# Editing an antibody Fv against a Rieske domain-containing protein

The target is a Rieske domain-containing protein from Bacteroidota: MRQTLRIITVWFTVSVFFWACDKDNYRVIPYVDVYLTVNLNIVNELMVPGNSVAFGGQGYGGIIIYCVEAGNLYYAYDGACTHEISTTCRVKNEGVLGTCPCCGSQIILMGEAYPSKGPATFPLQQYNTSVAGNMLRIYN

The starting Fv, with VH and VL each numbered sequentially: VH: QVQLVQSGAEVKKPGASVKVSCKAFGYTSTNYLMHWVRQAPGQGLEWVGWIYFGNGNTRYAQKFQGRVTMTRDTSISTAYMELSRLRSDDTAVYYCARGRGPNHFKFDSWGQGTMVTVSS VL: DIQMTQSPSSVSASVGDRVTIACQASQYIYILVNWYQQRPGKAPQLLIYAANRLHSGVPSRFSGSGSGTDFTLTINSLQPEDFATYYCQQYLNLPFTFGGGTKLEIK

Modelled complex:
Amino acid sequence: MRQTLRIITVWFTVSVFFWACDKDNYRVIPYVDVYLTVNLNIVNELMVPGNSVAFGGQGYGGIIIYCVEAGNLYYAYDGACTHEISTTCRVKNEGVLGTCPCCGSQIILMGEAYPSKGPATFPLQQYNTSVAGNMLRIYN
Amino acid sequence: QVQLVQSGAEVKKPGASVKVSCKAFGYTSTNYLMHWVRQAPGQGLEWVGWIYFGNGNTRYAQKFQGRVTMTRDTSISTAYMELSRLRSDDTAVYYCARGRGPNHFKFDSWGQGTMVTVSS
Amino acid sequence: DIQMTQSPSSVSASVGDRVTIACQASQYIYILVNWYQQRPGKAPQLLIYAANRLHSGVPSRFSGSGSGTDFTLTINSLQPEDFATYYCQQYLNLPFTFGGGTKLEIK
Repeated sequence: MRQTLRIITVWFTVSVFFWACDKDNYRVIPYVDVYLTVNLNIVNELMVPGNSVAFGGQGYGGIIIYCVEAGNLYYAYDGACTHEISTTCRVKNEGVLGTCPCCGSQIILMGEAYPSKGPATFPLQQYNTSVAGNMLRIYN
Repeated sequence: QVQLVQSGAEVKKPGASVKVSCKAFGYTSTNYLMHWVRQAPGQGLEWVGWIYFGNGNTRYAQKFQGRVTMTRDTSISTAYMELSRLRSDDTAVYYCARGRGPNHFKFDSWGQGTMVTVSS
Repeated sequence: DIQMTQSPSSVSASVGDRVTIACQASQYIYILVNWYQQRPGKAPQLLIYAANRLHSGVPSRFSGSGSGTDFTLTINSLQPEDFATYYCQQYLNLPFTFGGGTKLEIK
């Protein structure tokens, strides 16, 4: 009994620390595994800084990719609105601007993708990006 | 978490070059931008450029284009900024800075600064 | 280039005062503004990002507001450690540019 109490106490302390760090990521949509590979030689829109492209079939509400620096730096987000959370209320991208057609929220597709106009208050779910050669990979 | 440690102060003559280093500790990914920002004595902050650590691609502010070269060595987690054809108005503290991912433009980690003095 | 015009260039205030610092962009930049604090002889430190988001570990007496072209940093109930120089920075377009700074001095 005393050893189980000590183990539980240490476990709770460690859990609280890890959970506090992880929960600050503002995840408001369901988790899905993401692995998308984009050939930049084919998707030429992503070779123009300031362009964005939406992909269906990955993520909870699709994936939006924004080109910061052609061939080098990209941001990737789930297209699901963080106010109207569904697989059908997808942010409509237009360059750096995203708009939810369901609630009218405006999102800046840069960095964390915070809303510039509500009612949404949480940023879009963001995914990791990397470039190797002409292949852009989006993952979590 | 991430610590950026820069090389020591430099004194140079006009027309010379200087190379400043910035070593990153506490982060092993190469998927980030290292920015360089300078500050002349008593003046504000000025962005010089960036290097993408993953592939070495660079962007420079137009006023430094042709005089600045940024490089990196991934094996020692170190970025470099070289400024050539120095003039007295290049006297400044030079900082490296980065965003803790994935936001690359939120400079939440800064080096301690490297004073570069250009005097005849 | 996007110019960031910061005002005032300096302000004198007492501990406990509220101080407001303004920053104006020469073009529409949405919410893409960071604020930095720089103490003498030190590197800048991030306070605010995305116009109004507090960076981790920054006291709640700091707040940011604005969108478009007009942005404000507010410090409620000044503390002795807040006497420093403050800079805004836009991050919409290259080159990234900073405001000229606001030096906050003890009265």

Nothing here was measured; all structures and outcomes are computed predictions.

## VL Ile31 to Gly

VL Ile31, in CDR-L1, rests against the target's Ile108, Tyr114 and Ser116. Introducing Gly here lowers predicted affinity.

The mutant cannot be placed reliably on the target, but losing the side chain probably uncovers a largely hydrophobic patch. The starting Fv remains the working design.

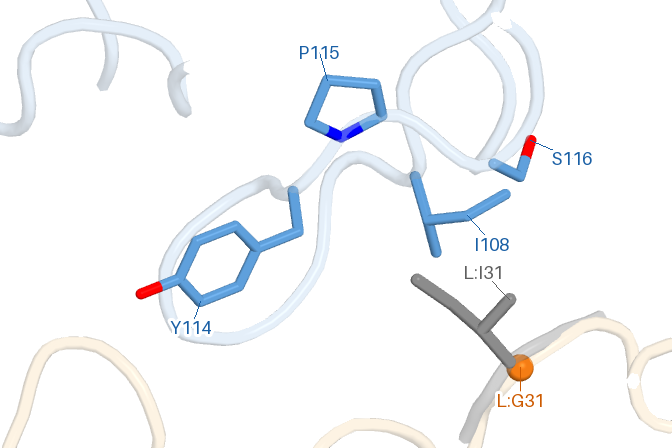
VL Ile31 to Gly, overlaid on the earlier pose, with the old side chain gray, the new residue orange and target Ile108, Tyr114, Pro115 and Ser116 blue. The close-ups each come from a single predicted structure, whose polar contacts are dashed; some don't hold up in repeat predictions, and the text doesn't count them.

## VL Ile31 to Met

This mutant offers the same three target residues a longer hydrophobic side chain. In silico, VL Ile31 to Met should lower affinity sharply.

Again no dependable pose emerges. Taken with Gly, this suggests that the patch prefers the compact, branched shape of Ile, which stays.

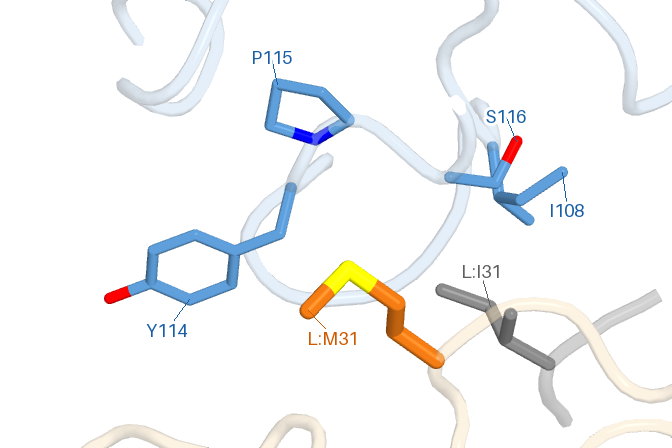
VL Ile31 to Met, with target Ile108, Tyr114, Pro115 and Ser116.

## VH Arg59 to Asn

VH Arg59, in CDR-H2, lies against target Glu69 and forms a salt bridge with it. For the Asn mutant, predicted binding strength shrinks.

Its placement is uncertain, but a short, neutral side chain cannot make that charge pair, which is the likely cost. Arg is kept.

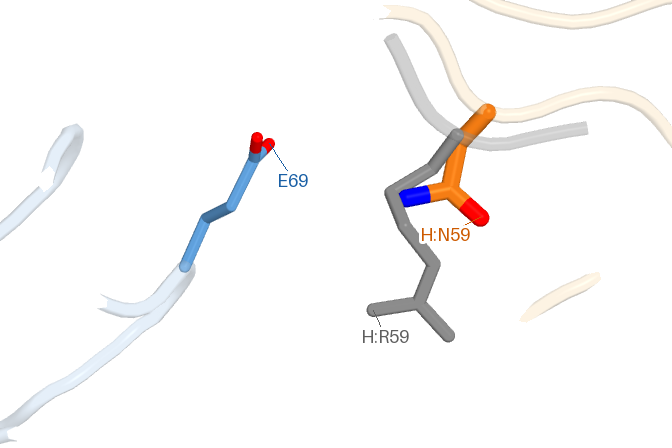
VH Arg59 to Asn, with target Glu69.

## VH Asn57 to Gly

Also in CDR-H2, VH Asn57 touches and hydrogen-bonds to target Asn72. With Gly in its place, the prediction is much weaker binding than the working design's.

There is no trustworthy pose to inspect. Gly may both remove the contact and loosen the loop, and the edit is dropped.

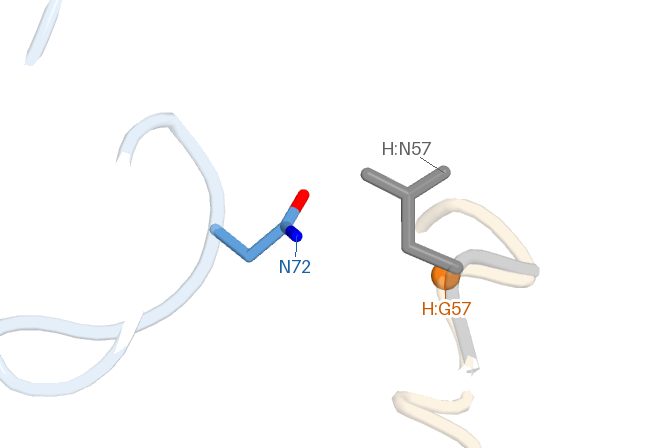
VH Asn57 to Gly, overlaid on the earlier pose, with target Asn72.

## VH Pro102 to Lys

VH Pro102, in CDR-H3, sits against target Gln126. Should Lys be adopted, the target is expected to be held more tightly.

Lys makes a backbone hydrogen bond to target Gln126 and lies along Gln126, Tyr127 and Asn128. VL Tyr91 also meets target Met110. Proline restricts the backbone and lacks an amide hydrogen, so the benefit may owe more to a freed backbone than to the added charge. The edit joins the working design.

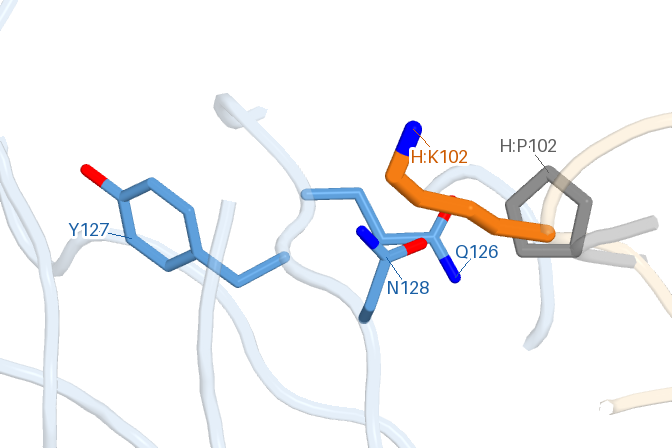
VH Pro102 to Lys, with target Gln126, Tyr127 and Asn128.

## VH Asn103 to Asp

Next along the loop, VH Asn103 contacts target Gly111 and Glu112, hydrogen-bonding to the latter. Introducing Asp greatly decreases computed affinity.

The pose is unresolved, but chemistry suggests a reason: Asp trades a hydrogen-bond donor for a negative charge beside a glutamate. Asn stays.

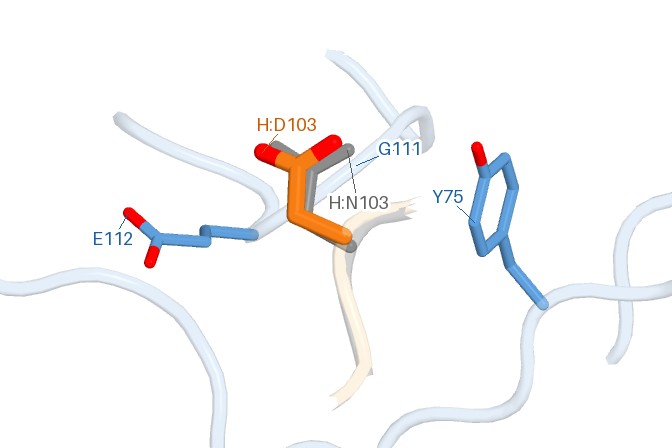
VH Asn103 to Asp, with target Tyr75, Gly111 and Glu112.

## VH Phe107 to Met

VH Phe107, in CDR-H3, has no consistent contact with the target. In silico, changing it to Met should raise affinity substantially.

Met makes no steady contact either. VH His104 gains a hydrogen bond to target Tyr75, while three contacts disappear: VH Asn31 with target Thr129, VH Leu33 with target Leu73, and VH Lys102 with target Tyr127. The loop may settle differently, but these changes do not explain so large a gain. Met is carried forward.

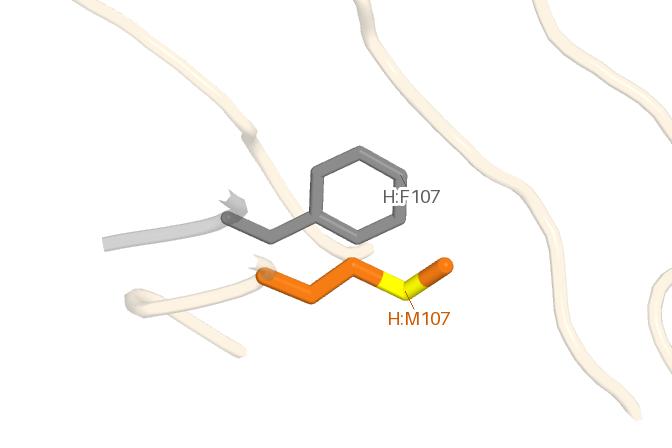
VH Phe107 to Met, with no target residue near enough to draw.

## VH Asn57 to His

In the current working design, VH Asn57 simply leans on target Asn72. For the His mutant, predicted binding strength stays about the same.

His touches and hydrogen-bonds to both target Glu69 and Asn72. The new bonds may only repay the cost of taking polar groups out of water. The working design keeps Asn.

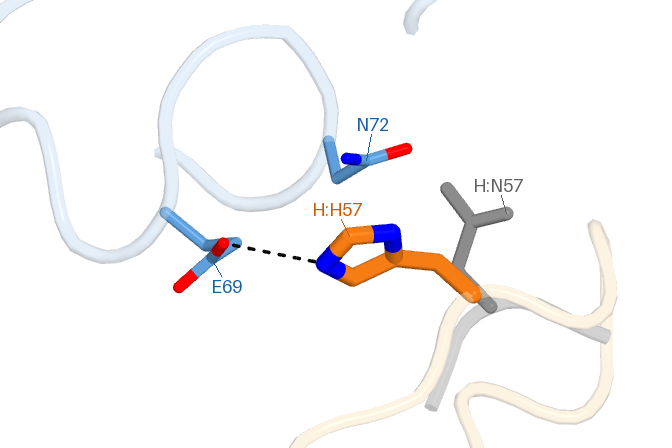
VH Asn57 to His, with target Glu69 and Asn72.

## VL Leu94 to His

VL Leu94, in CDR-L3, makes no lasting target contact. With His there, the prediction is improved binding relative to the working design.

His only grazes target Glu69. VH Trp50 comes back into contact with that glutamate, while VH Asn55 loses its hydrogen bond to target Asn72. A polar ring may suit the acidic neighbor better than Leu does. The edit is kept.

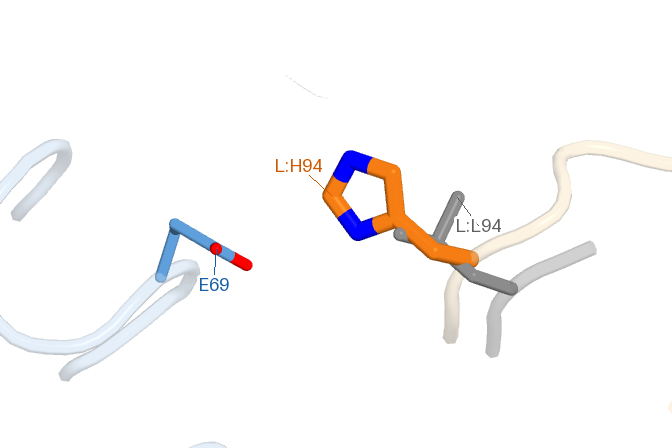
VL Leu94 to His, with target Glu69.

## VH His104 to Val

VH His104, in CDR-H3, nestles against target Leu73 and Tyr75, hydrogen-bonding to Tyr75 through both backbone and side chain. Should Val replace it, the target is predicted to be held more weakly.

Val retains the Leu73 contact and the backbone bond but loses the side-chain interactions with Tyr75, a plausible cause. VH Trp50 also leaves target Glu69. His stays.

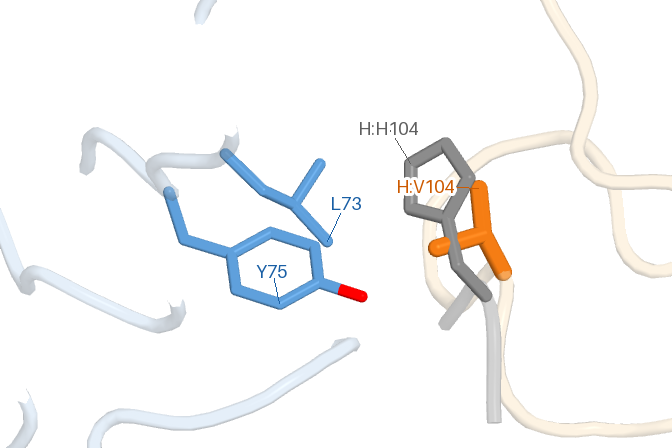
VH His104 to Val, with target Leu73 and Tyr75.

## VH Asn57 to Ile

VH Asn57 now both touches and hydrogen-bonds to target Asn72. Ile at this position leaves modelled binding roughly as it is.

Ile keeps the contact without the bond. The pose shifts, and hydrogen bonds appear from VH Asn55 to target Asn72 and from VL Arg53 to the backbone of target Thr121, perhaps compensating. The edit is not carried forward.

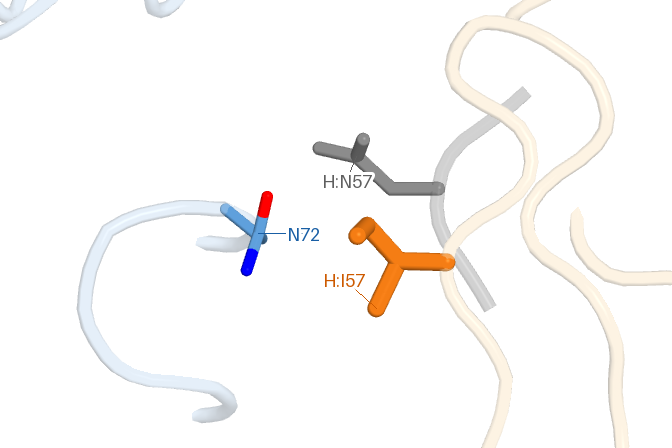
VH Asn57 to Ile, with target Asn72.

## VL Arg53 to Tyr

VL Arg53, in CDR-L2, lies against target Tyr114. Introducing Tyr causes a large drop in predicted affinity.

The new ring still meets Tyr114, and VL Tyr49 gains a hydrogen bond to it, but VH His104 loses its side-chain bond to target Tyr75. Removing a positive charge may also matter, though the contacts hardly account for the size of the drop. Arg is retained.

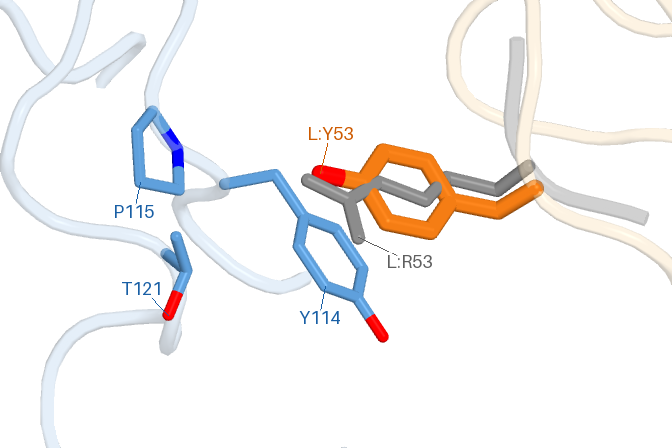
VL Arg53 to Tyr, with target Tyr114, Pro115 and Thr121.

## VH His104 to Arg

Here a long, charged side chain replaces the ring that sits against target Leu73 and Tyr75. In silico, VH His104 to Arg should lower affinity.

Like Val, Arg keeps only the Leu73 contact and the backbone bond to Tyr75, although VH Trp50 now reaches Leu73 too. Two very different replacements share the same loss, suggesting that the ring's fit to Tyr75 matters. His remains.

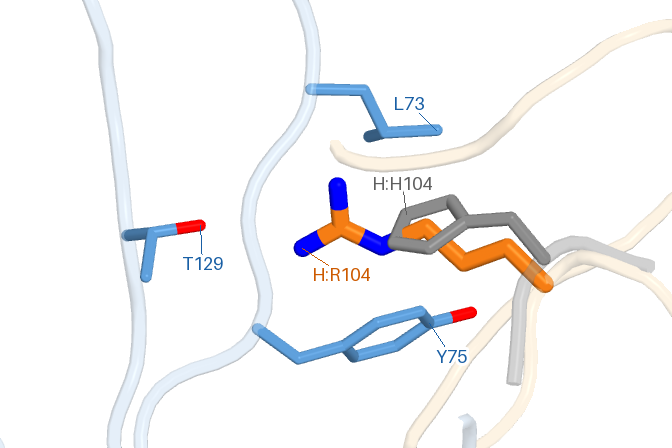
VH His104 to Arg, with target Leu73, Tyr75 and Thr129.

## VH Asn57 to His, alongside VL His94

VH Asn57, touching and hydrogen-bonded to target Asn72, becomes His in a working design that now carries VL His94. For this mutant, predicted binding strength grows.

His contacts target Glu69 and Asn72 and hydrogen-bonds to Glu69. VH Asn55 regains its bond to Asn72, and VL Arg53 bonds to the backbone of target Thr121. VH Arg59 loses its packing against Glu69 but keeps the salt bridge. The same edit was neutral before VL His94 arrived, so the two histidines may cooperate around Glu69. The edit is adopted.

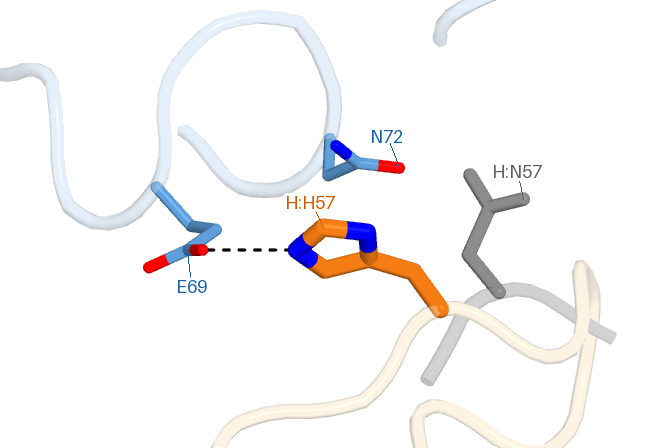
VH Asn57 to His, with target Glu69 and Asn72.

## What this target wants from a binder

The best design combines VH Asn57 to His, VH Pro102 to Lys, VH Phe107 to Met and VL Leu94 to His, and is predicted to bind far better than the start.

Its sequence: VH: QVQLVQSGAEVKKPGASVKVSCKAFGYTSTNYLMHWVRQAPGQGLEWVGWIYFGNGHTRYAQKFQGRVTMTRDTSISTAYMELSRLRSDDTAVYYCARGRGKNHFKMDSWGQGTMVTVSS VL: DIQMTQSPSSVSASVGDRVTIACQASQYIYILVNWYQQRPGKAPQLLIYAANRLHSGVPSRFSGSGSGTDFTLTINSLQPEDFATYYCQQYLNHPFTFGGGTKLEIK

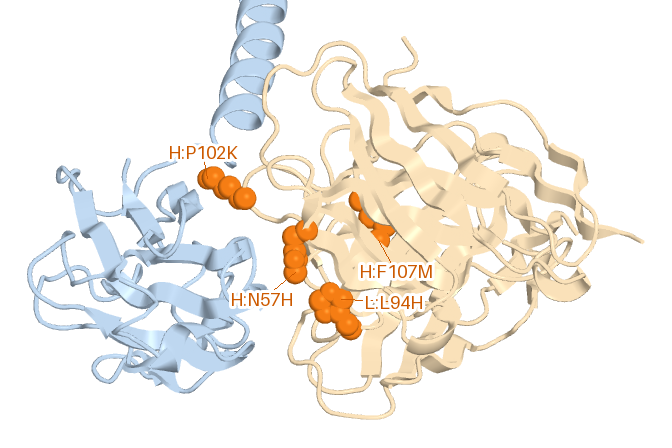
The final complex, with the target pale blue, the binder pale orange and side chains that differ from the start as orange spheres.

In CDR-H3, the predictions favor a neutral hydrogen-bond donor, VH Asn103, beside target Glu112, and the ring of VH His104 against target Tyr75. They also prefer Lys to Pro at VH 102 and Met to Phe at VH 107. VH Phe105 covers target Val68, Leu73, Tyr75 and Met110, and VH Lys106 pairs with Glu112, though neither was varied.

Around target Glu69 and Asn72, they favor the positive charge of VH Arg59 and a side chain at VH 57 that reaches Asn72, preferably His accompanied by VL His94. Against target Tyr114, they favor branched, hydrophobic VL Ile31 and long, basic VL Arg53.

They argue against Gly at VL 31 or VH 57, an acid at VH 103, Asn at VH 59, and Val or Arg at VH 104. Met at VL 31 and Tyr at VL 53 are also best avoided, however well they seem to suit a hydrophobic surface.